Shaping a minibinder for NusG

This site on the Bacteroidota antitermination factor NusG poses a mixed chemical problem: an exposed strand edge offers backbone hydrogen bonds, while greasy patches lie beside acidic side chains. The starting 76-residue minibinder meets it with three strands and a helix.

Target sequence: MKNFTNGWYVIYTQSRYEKKVCDSLESLNIQFFLPVTKKLKIWSDRKKYVDTPLFPSYVFIYLNDKMDLFRAQNITGVLSYVRMGKEPVKVCENVIMDLKLVLKNETDIEVSDMYFKPGQKINIQQGPLKGLSCEIIQIMGRKKMLVRGGVIERNIIIPYIQDHYIYSN

Starting binder: EAEFRFFAIRLSVKPSLARRALSLALLLVLFFPHAFRGDDDDDYDFYFVIFFQRDENSNRYRIYIYFFFYRRRRRR

The predicted pose of the binder on its target:
Amino acid sequence: MKNFTNGWYVIYTQSRYEKKVCDSLESLNIQFFLPVTKKLKIWSDRKKYVDTPLFPSYVFIYLNDKMDLFRAQNITGVLSYVRMGKEPVKVCENVIMDLKLVLKNETDIEVSDMYFKPGQKINIQQGPLKGLSCEIIQIMGRKKMLVRGGVIERNIIIPYIQDHYIYSN
Amino acid sequence: EAEFRFFAIRLSVKPSLARRALSLALLLVLFFPHAFRGDDDDDYDFYFVIFFQRDENSNRYRIYIYFFFYRRRRRR
Repeated sequence: MKNFTNGWYVIYTQSRYEKKVCDSLESLNIQFFLPVTKKLKIWSDRKKYVDTPLFPSYVFIYLNDKMDLFRAQNITGVLSYVRMGKEPVKVCENVIMDLKLVLKNETDIEVSDMYFKPGQKINIQQGPLKGLSCEIIQIMGRKKMLVRGGVIERNIIIPYIQDHYIYSN
Repeated sequence: EAEFRFFAIRLSVKPSLARRALSLALLLVLFFPHAFRGDDDDDYDFYFVIFFQRDENSNRYRIYIYFFFYRRRRRR
């Protein structure tokens, strides 16, 4: 409220409400951006590509007016603004522009997911980790992901590191 | 309902877009964990691995992001 400035903000929505929230934003004449991609879904023996929000439960909105800050929050399906501390996070416009540019020129974004239970082994089907088995284990009272490879049988434990990005070869 | 969820995301971009695609990958890492935030705050773990690879045959960069989510039960 006291720290409002015009710009891009991020709202957190109920799962699967992203498009409904965007319809309401349009009715309020509030600019929004909901990036989507085609997600491969597998049902039984069938594959299907479905348009899916790239950031589930998030919608980017551009606010010019402090009243729209409150109007957007009252939309059915909106839970809150994404915040850093007590203040809503602002996204730099160049980040939004970069997203749009990548998505406009990107034809090969694949997103796949699955649910599994503790102890269930899964095999990674794509990319550099293809062929590795993954299993959830518990170490020192914390659950960790155990990854085993047929070529390299090593245990890989990758803890969550907030505000930092980790990558490996 | 499911306690564990796995996501595999592959981005394939022209070399001129590689830096911008990195920004997208970092946003994905930042926002995916918050999708489970709520009254269950601080009771979830997630792990991720990011790979950056150049595909010489297609003259493209590929970015692979693997997310592993685990939601702990609330203390009830």

Every structure and outcome here is computed, and none comes from an experiment. Each round mutates the parent sequence, meaning the best binder so far.

Q: What does Leu28→Ser + Ala35→Trp do in the binder's helix?

A: Computed binding goes down, and the parent sequence stays. Leu28 lies against target Leu54 and Phe55, and Ala35's backbone hydrogen-bonds to target Tyr58. The variant cannot be placed reliably, so lost hydrophobic cover and crowding by tryptophan are only possible explanations.

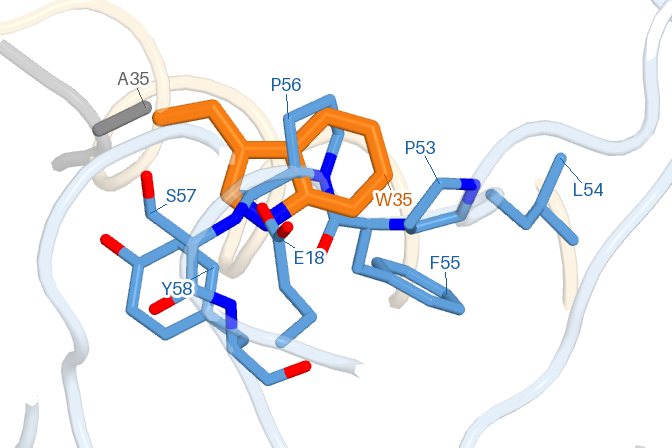
Ala35→Trp overlaid on the earlier pose, with the old side chain gray, the new one orange and target residues, including Pro56 and Tyr58, blue. Throughout, dashed lines are the polar contacts of just the one model drawn; the text counts only contacts that most of the models share.

Q: How does Arg5→Phe + Phe32→Ile fare?

A: Computed binding holds about level, and neither mutation is kept. On the first strand, Phe5 still touches target Asp113 and Tyr115, without arginine's salt bridge and hydrogen bond. In the helix, Ile32 only grazes target Pro56, where phenylalanine rests.

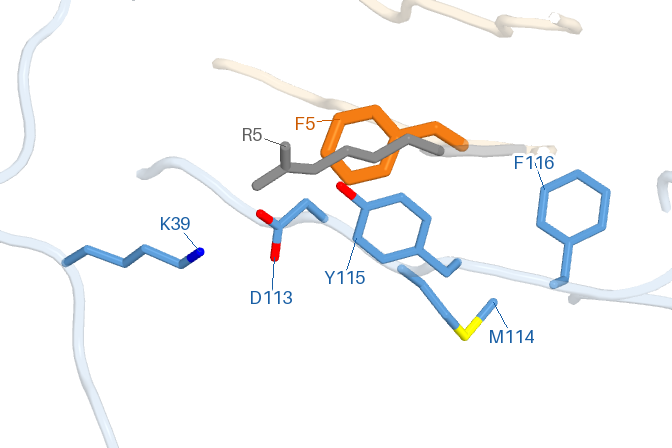
Arg5→Phe beside target Asp113 and Tyr115.

Q: What follows from Ala8→Ile + Leu28→Phe?

A: Computed binding goes up, making this the parent sequence. Ile8 keeps the backbone bond to target Ser112, and its larger side chain reaches target Gln126. Phe28 meets target Phe55, though not Leu54. Added strand packing or the aromatic pairing could be responsible.

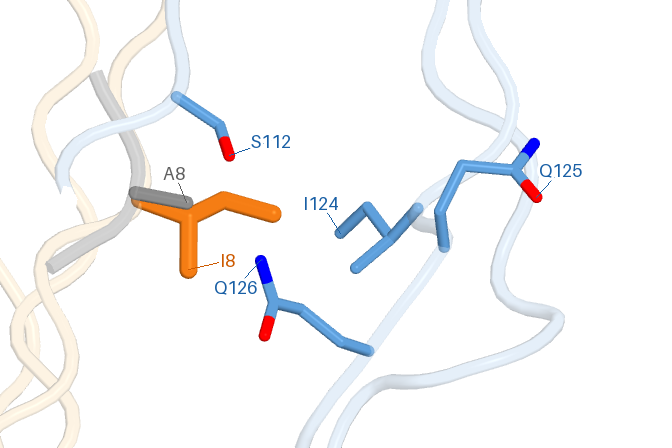
Ala8→Ile near target Ser112 and Gln126.

Q: What about Phe6→Leu + Phe51→Pro?

A: The pair sends computed binding down and is dropped. Leu6 retains target Met114, Phe116 and Ile124 but loses Ile122. On the second strand, Pro51 keeps target Pro128 but loses Leu129. Proline lacks a backbone NH and may also disturb that strand.

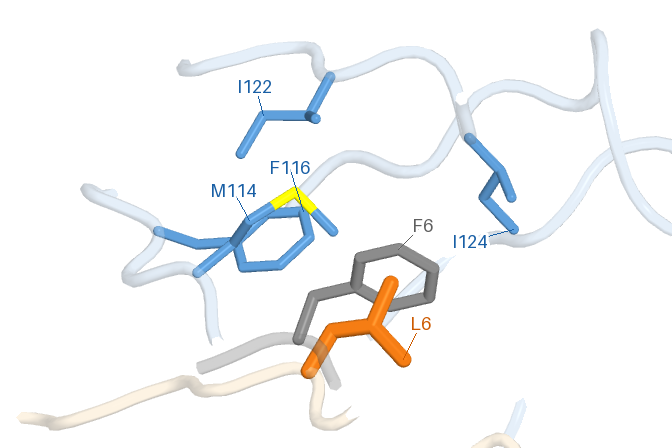
Phe6→Leu among target Met114, Phe116, Ile122 and Ile124.

Q: Where does Leu24→Asn + Phe51→Met lead?

A: Computed binding goes far down, so both are discarded. In the parent sequence, helix residue Leu24 touches target Phe55 and Leu99, while Phe51 covers target Pro128 and Leu129. No dependable pose emerges for the variant, though polar asparagine plausibly suits its greasy surroundings poorly.

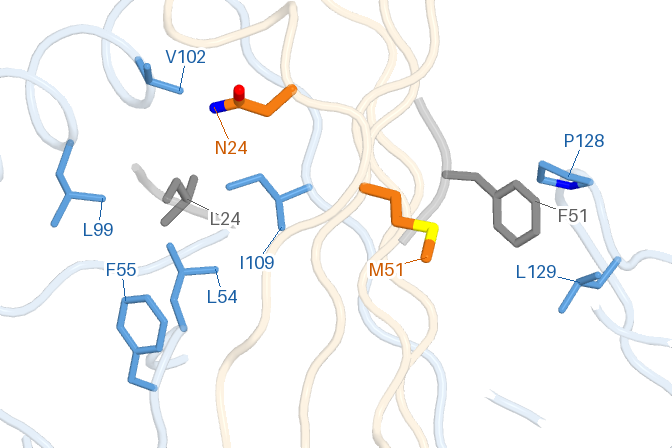
Leu24→Asn + Phe51→Met overlaid on the earlier pose, near target Phe55, Leu99, Pro128 and Leu129.

Q: What happens with Phe6→Leu + Gln53→Arg?

A: Computed binding goes up, and both carry forward. Leu6 again gives up target Ile122, while second-strand Arg53 settles against target Pro128, which glutamine only brushes. Round four makes the same leucine mutation in the same parent sequence, so the opposite outcomes point to the partner mutations.

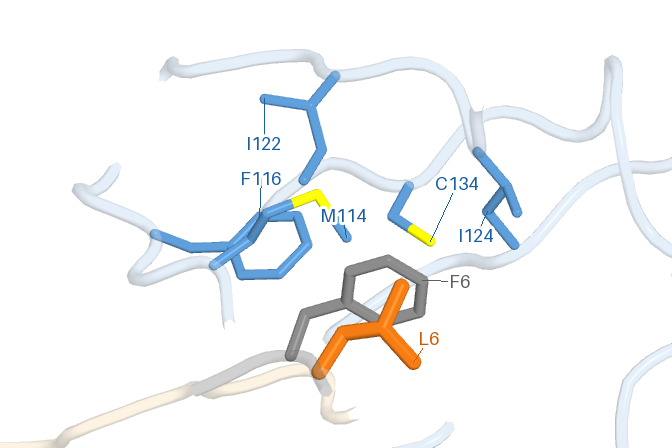
Phe6→Leu with target Met114, Phe116, Ile124 and Cys134.

Q: How does the first strand take Arg5→Gln + Leu11→Tyr?

A: Down goes computed binding, leaving the parent sequence unchanged. Gln5 replaces the salt bridge to target Asp113 with a probably weaker hydrogen bond. Tyr11 touches target Thr107 as well as Ile109, but neighbouring binder Ser12 loses its backbone bond to target Asp108.

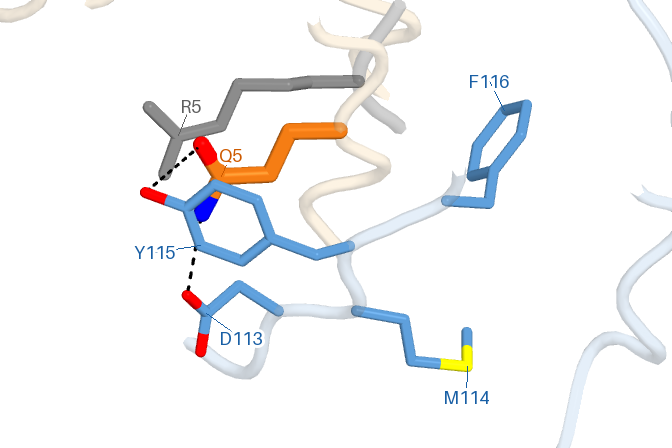
Arg5→Gln beside target Asp113 and Tyr115.

Q: What comes of Leu6→Ile + Phe68→Gly?

A: Computed binding goes down sharply, and the pair is rejected. Third-strand Phe68 normally contacts target Met145, Val147 and Ile161. Glycine removes that side chain and may loosen the strand, while isoleucine changes the shape facing target Met114, Phe116 and Ile124. The variant's pose is too uncertain to check either idea.

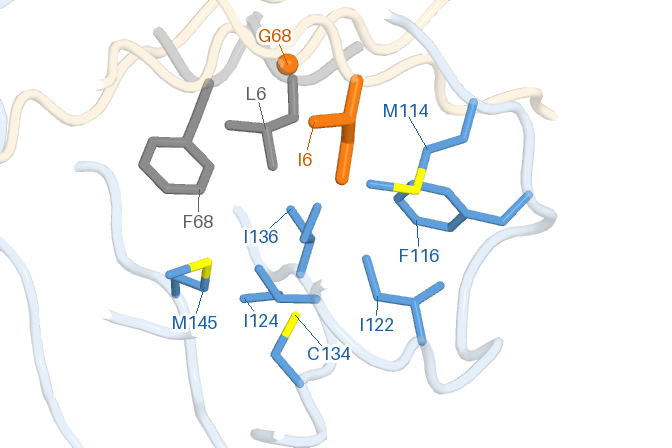
Leu6→Ile + Phe68→Gly near target Phe116, Ile124 and Met145.

Q: What is the effect of Phe4→Tyr + Ser12→Trp?

A: Computed binding goes down, and neither is adopted. Both first-strand residues keep their backbone bonds, and Trp12 leans on target Asp108, but the binder shifts. Tyr4 trades target Lys143, Lys144 and Met145 for Lys117 and Pro118, and binder Ser23 loses its hydrogen bond to target Asp98. The extra bulk may be hard to accommodate.

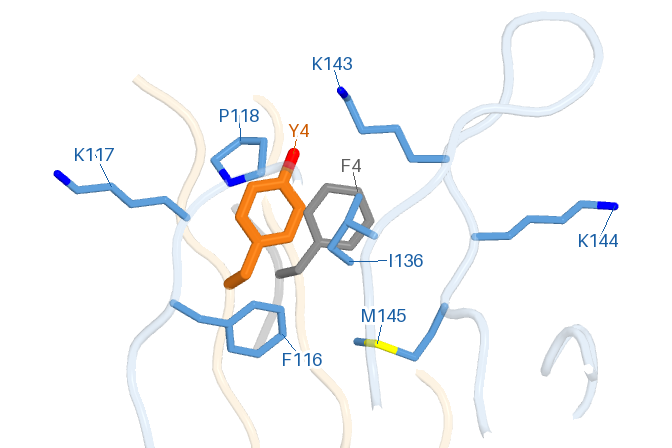
Phe4→Tyr among target Phe116, Pro118, Ile136 and Met145.

Q: And Leu24→Val + Val49→Glu?

A: This round takes computed binding up and supplies the new parent sequence. Val24 stays hydrophobic, keeping target Leu99 and exchanging Phe55 for Val102. On the second strand, Glu49 leaves target Ile161 and scarcely reaches Ile166. Binder Leu27, Phe32 and Arg37 gain contacts, suggesting a better-seated helix.

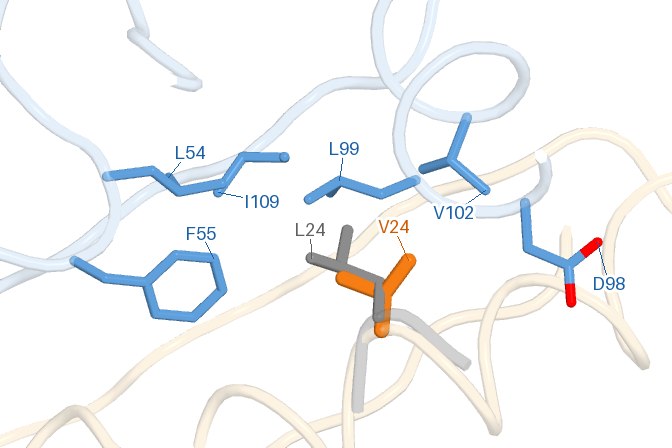
Leu24→Val near target Phe55, Leu99 and Val102.

Q: What does Arg10→Lys + Pro33→Arg bring?

A: Computed binding goes up, and both join the parent sequence. Lys10 keeps the backbone bond to target Glu110 but loses salt bridges to it and Asp108, while Arg33 makes no lasting target contact. These contacts do not explain the gain. Removing proline may regularize the helix, where binder Phe28 now reaches target Ile109 and binder Phe31's backbone bonds to target Tyr58.

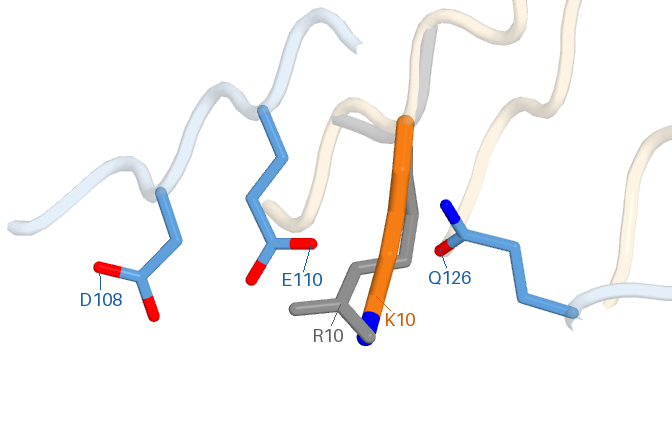
Arg10→Lys beside target Asp108 and Glu110.

Q: How does Arg5→Leu + Val13→His turn out?

A: With computed binding going down, the parent sequence stands. Leu5 cannot form the salt bridge to target Asp113 or the hydrogen bond to Tyr115. At the strand's other end, His13 only skims target Thr107, which valine presses against. The pose shifts, perhaps because both ends loosen.

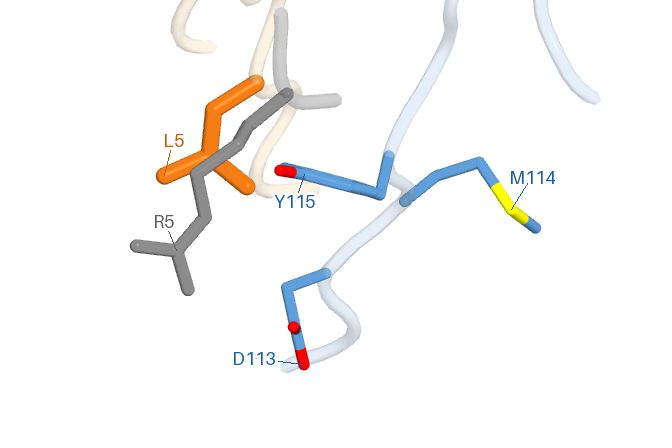
Arg5→Leu near target Asp113, Met114 and Tyr115.

Q: What results from Leu6→Ser + Phe28→Met?

A: Computed binding goes down steeply, and both are set aside. Ser6 hydrogen-bonds to target Met114's backbone but abandons the packing on Met114, Phe116 and Ile124. Met28 keeps target Phe55 while losing Leu54 and Ile109. The binder moves, plausibly because two hydrophobic anchors weaken together.

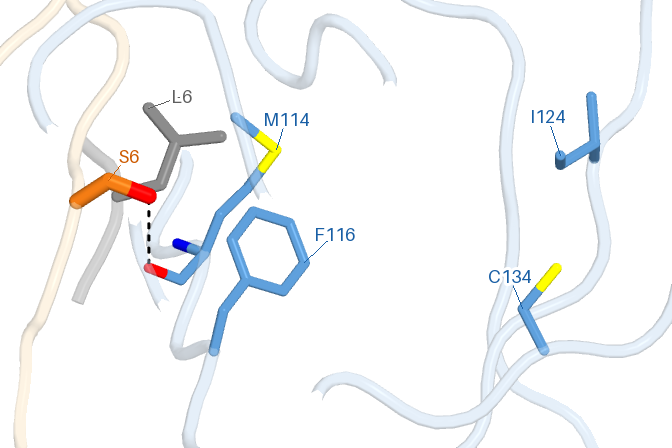
Leu6→Ser among target Met114, Phe116 and Ile124.

Q: What does the model make of Ile8→Met + Phe31→Leu?

A: Computed binding is essentially unchanged, so the parent sequence remains. Met8 keeps target Ser112 and Gln126 but loses Met114. Leu31 keeps target Phe55 and Tyr58 but loses Val10 and Phe60. A new salt bridge from binder Asp45 to target Arg142 may help compensate.

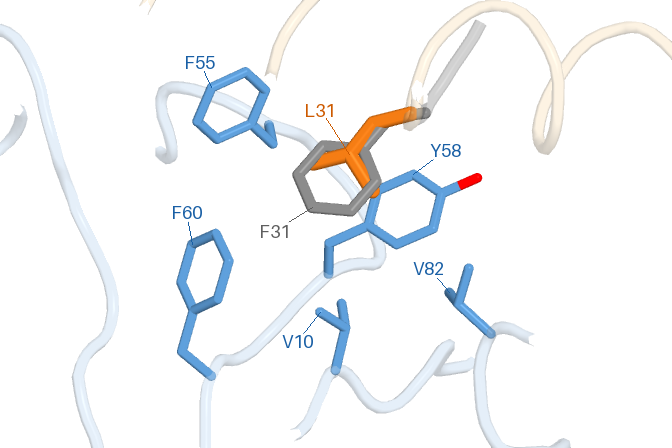
Phe31→Leu among target Val10, Phe55, Tyr58 and Phe60.

Q: How about Leu6→Met + Leu27→Tyr?

A: These drive computed binding far down and are not kept. Met6 loses target Phe116. In the helix, Tyr27 retains target Phe55, Phe60 and Val95 and adds Val91. Such modest changes hardly explain the fall, although a hydroxyl in that nonpolar patch could be costly.

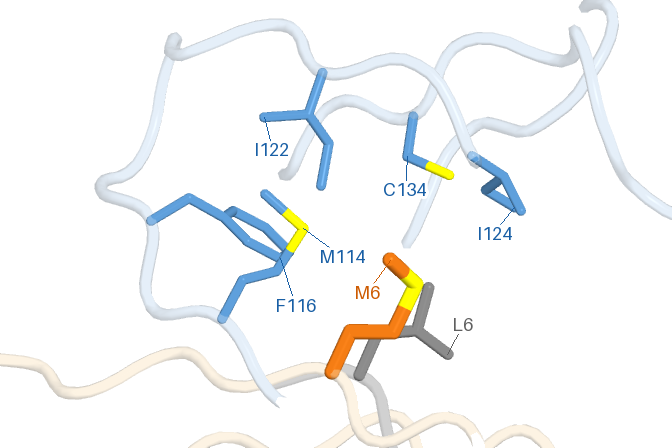
Leu6→Met near target Met114, Phe116 and Ile124.

Q: What does Phe28→Met + His34→Leu do?

A: Computed binding goes down a long way, and the parent sequence is retained. Met28 holds target Leu54 and Phe55 but misses Ile109. Further along the helix, Leu34 loses histidine's hydrogen bond to target Tyr58 and its close fit against Tyr12, Tyr58 and Val82. Either loss could matter.

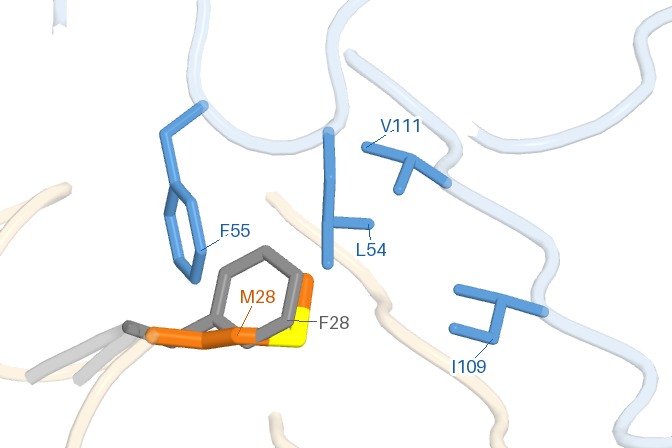
Phe28→Met near target Leu54, Phe55 and Ile109.

The best design comes from round eleven and carries Phe6→Leu + Ala8→Ile + Arg10→Lys + Leu24→Val + Leu28→Phe + Pro33→Arg + Val49→Glu + Gln53→Arg. Its computed binding is far above the start's, with a confidently modelled interface.

Final binder: EAEFRLFIIKLSVKPSLARRALSVALLFVLFFRHAFRGDDDDDYDFYFEIFFRRDENSNRYRIYIYFFFYRRRRRR

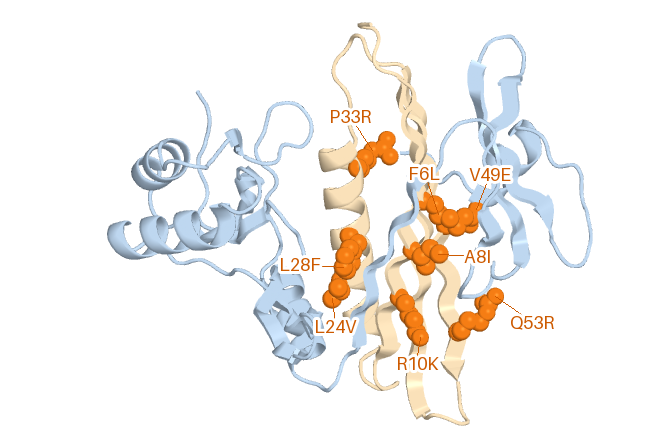
The final complex, with the target pale blue, the binder pale orange and mutated side chains as orange spheres.

What, then, does this target want? Because mutations come in pairs, single-position preferences are inferences. The predictions favor a binder strand whose positions 4, 6, 8, 10 and 12 pair with the target backbone from Phe116 to Asp108. On it, they favor hydrophobic Phe4 and Leu6, a sizeable nonpolar residue at 8, and Arg5 facing target Asp113, although phenylalanine appears tolerated there.

In the binder's helix, they favor nonpolar Val24 and Leu27, aromatic Phe28, phenylalanine or leucine at 31, His34 bonding to target Tyr58, and perhaps no proline at 33. On the remaining strands, binder Phe51, Arg53, Tyr64 and Tyr66 cover the target's Pro128 loop, and binder Phe68 meets target Met145 and Val147.

The predictions disfavor variants with polar groups at binder positions 6, 24, 27 or 28, proline or glycine replacing strand aromatics, or bulky rings at 11 to 13. Even staying hydrophobic is no guarantee: every variant with isoleucine or methionine at 6, or methionine at 28, has much lower computed binding.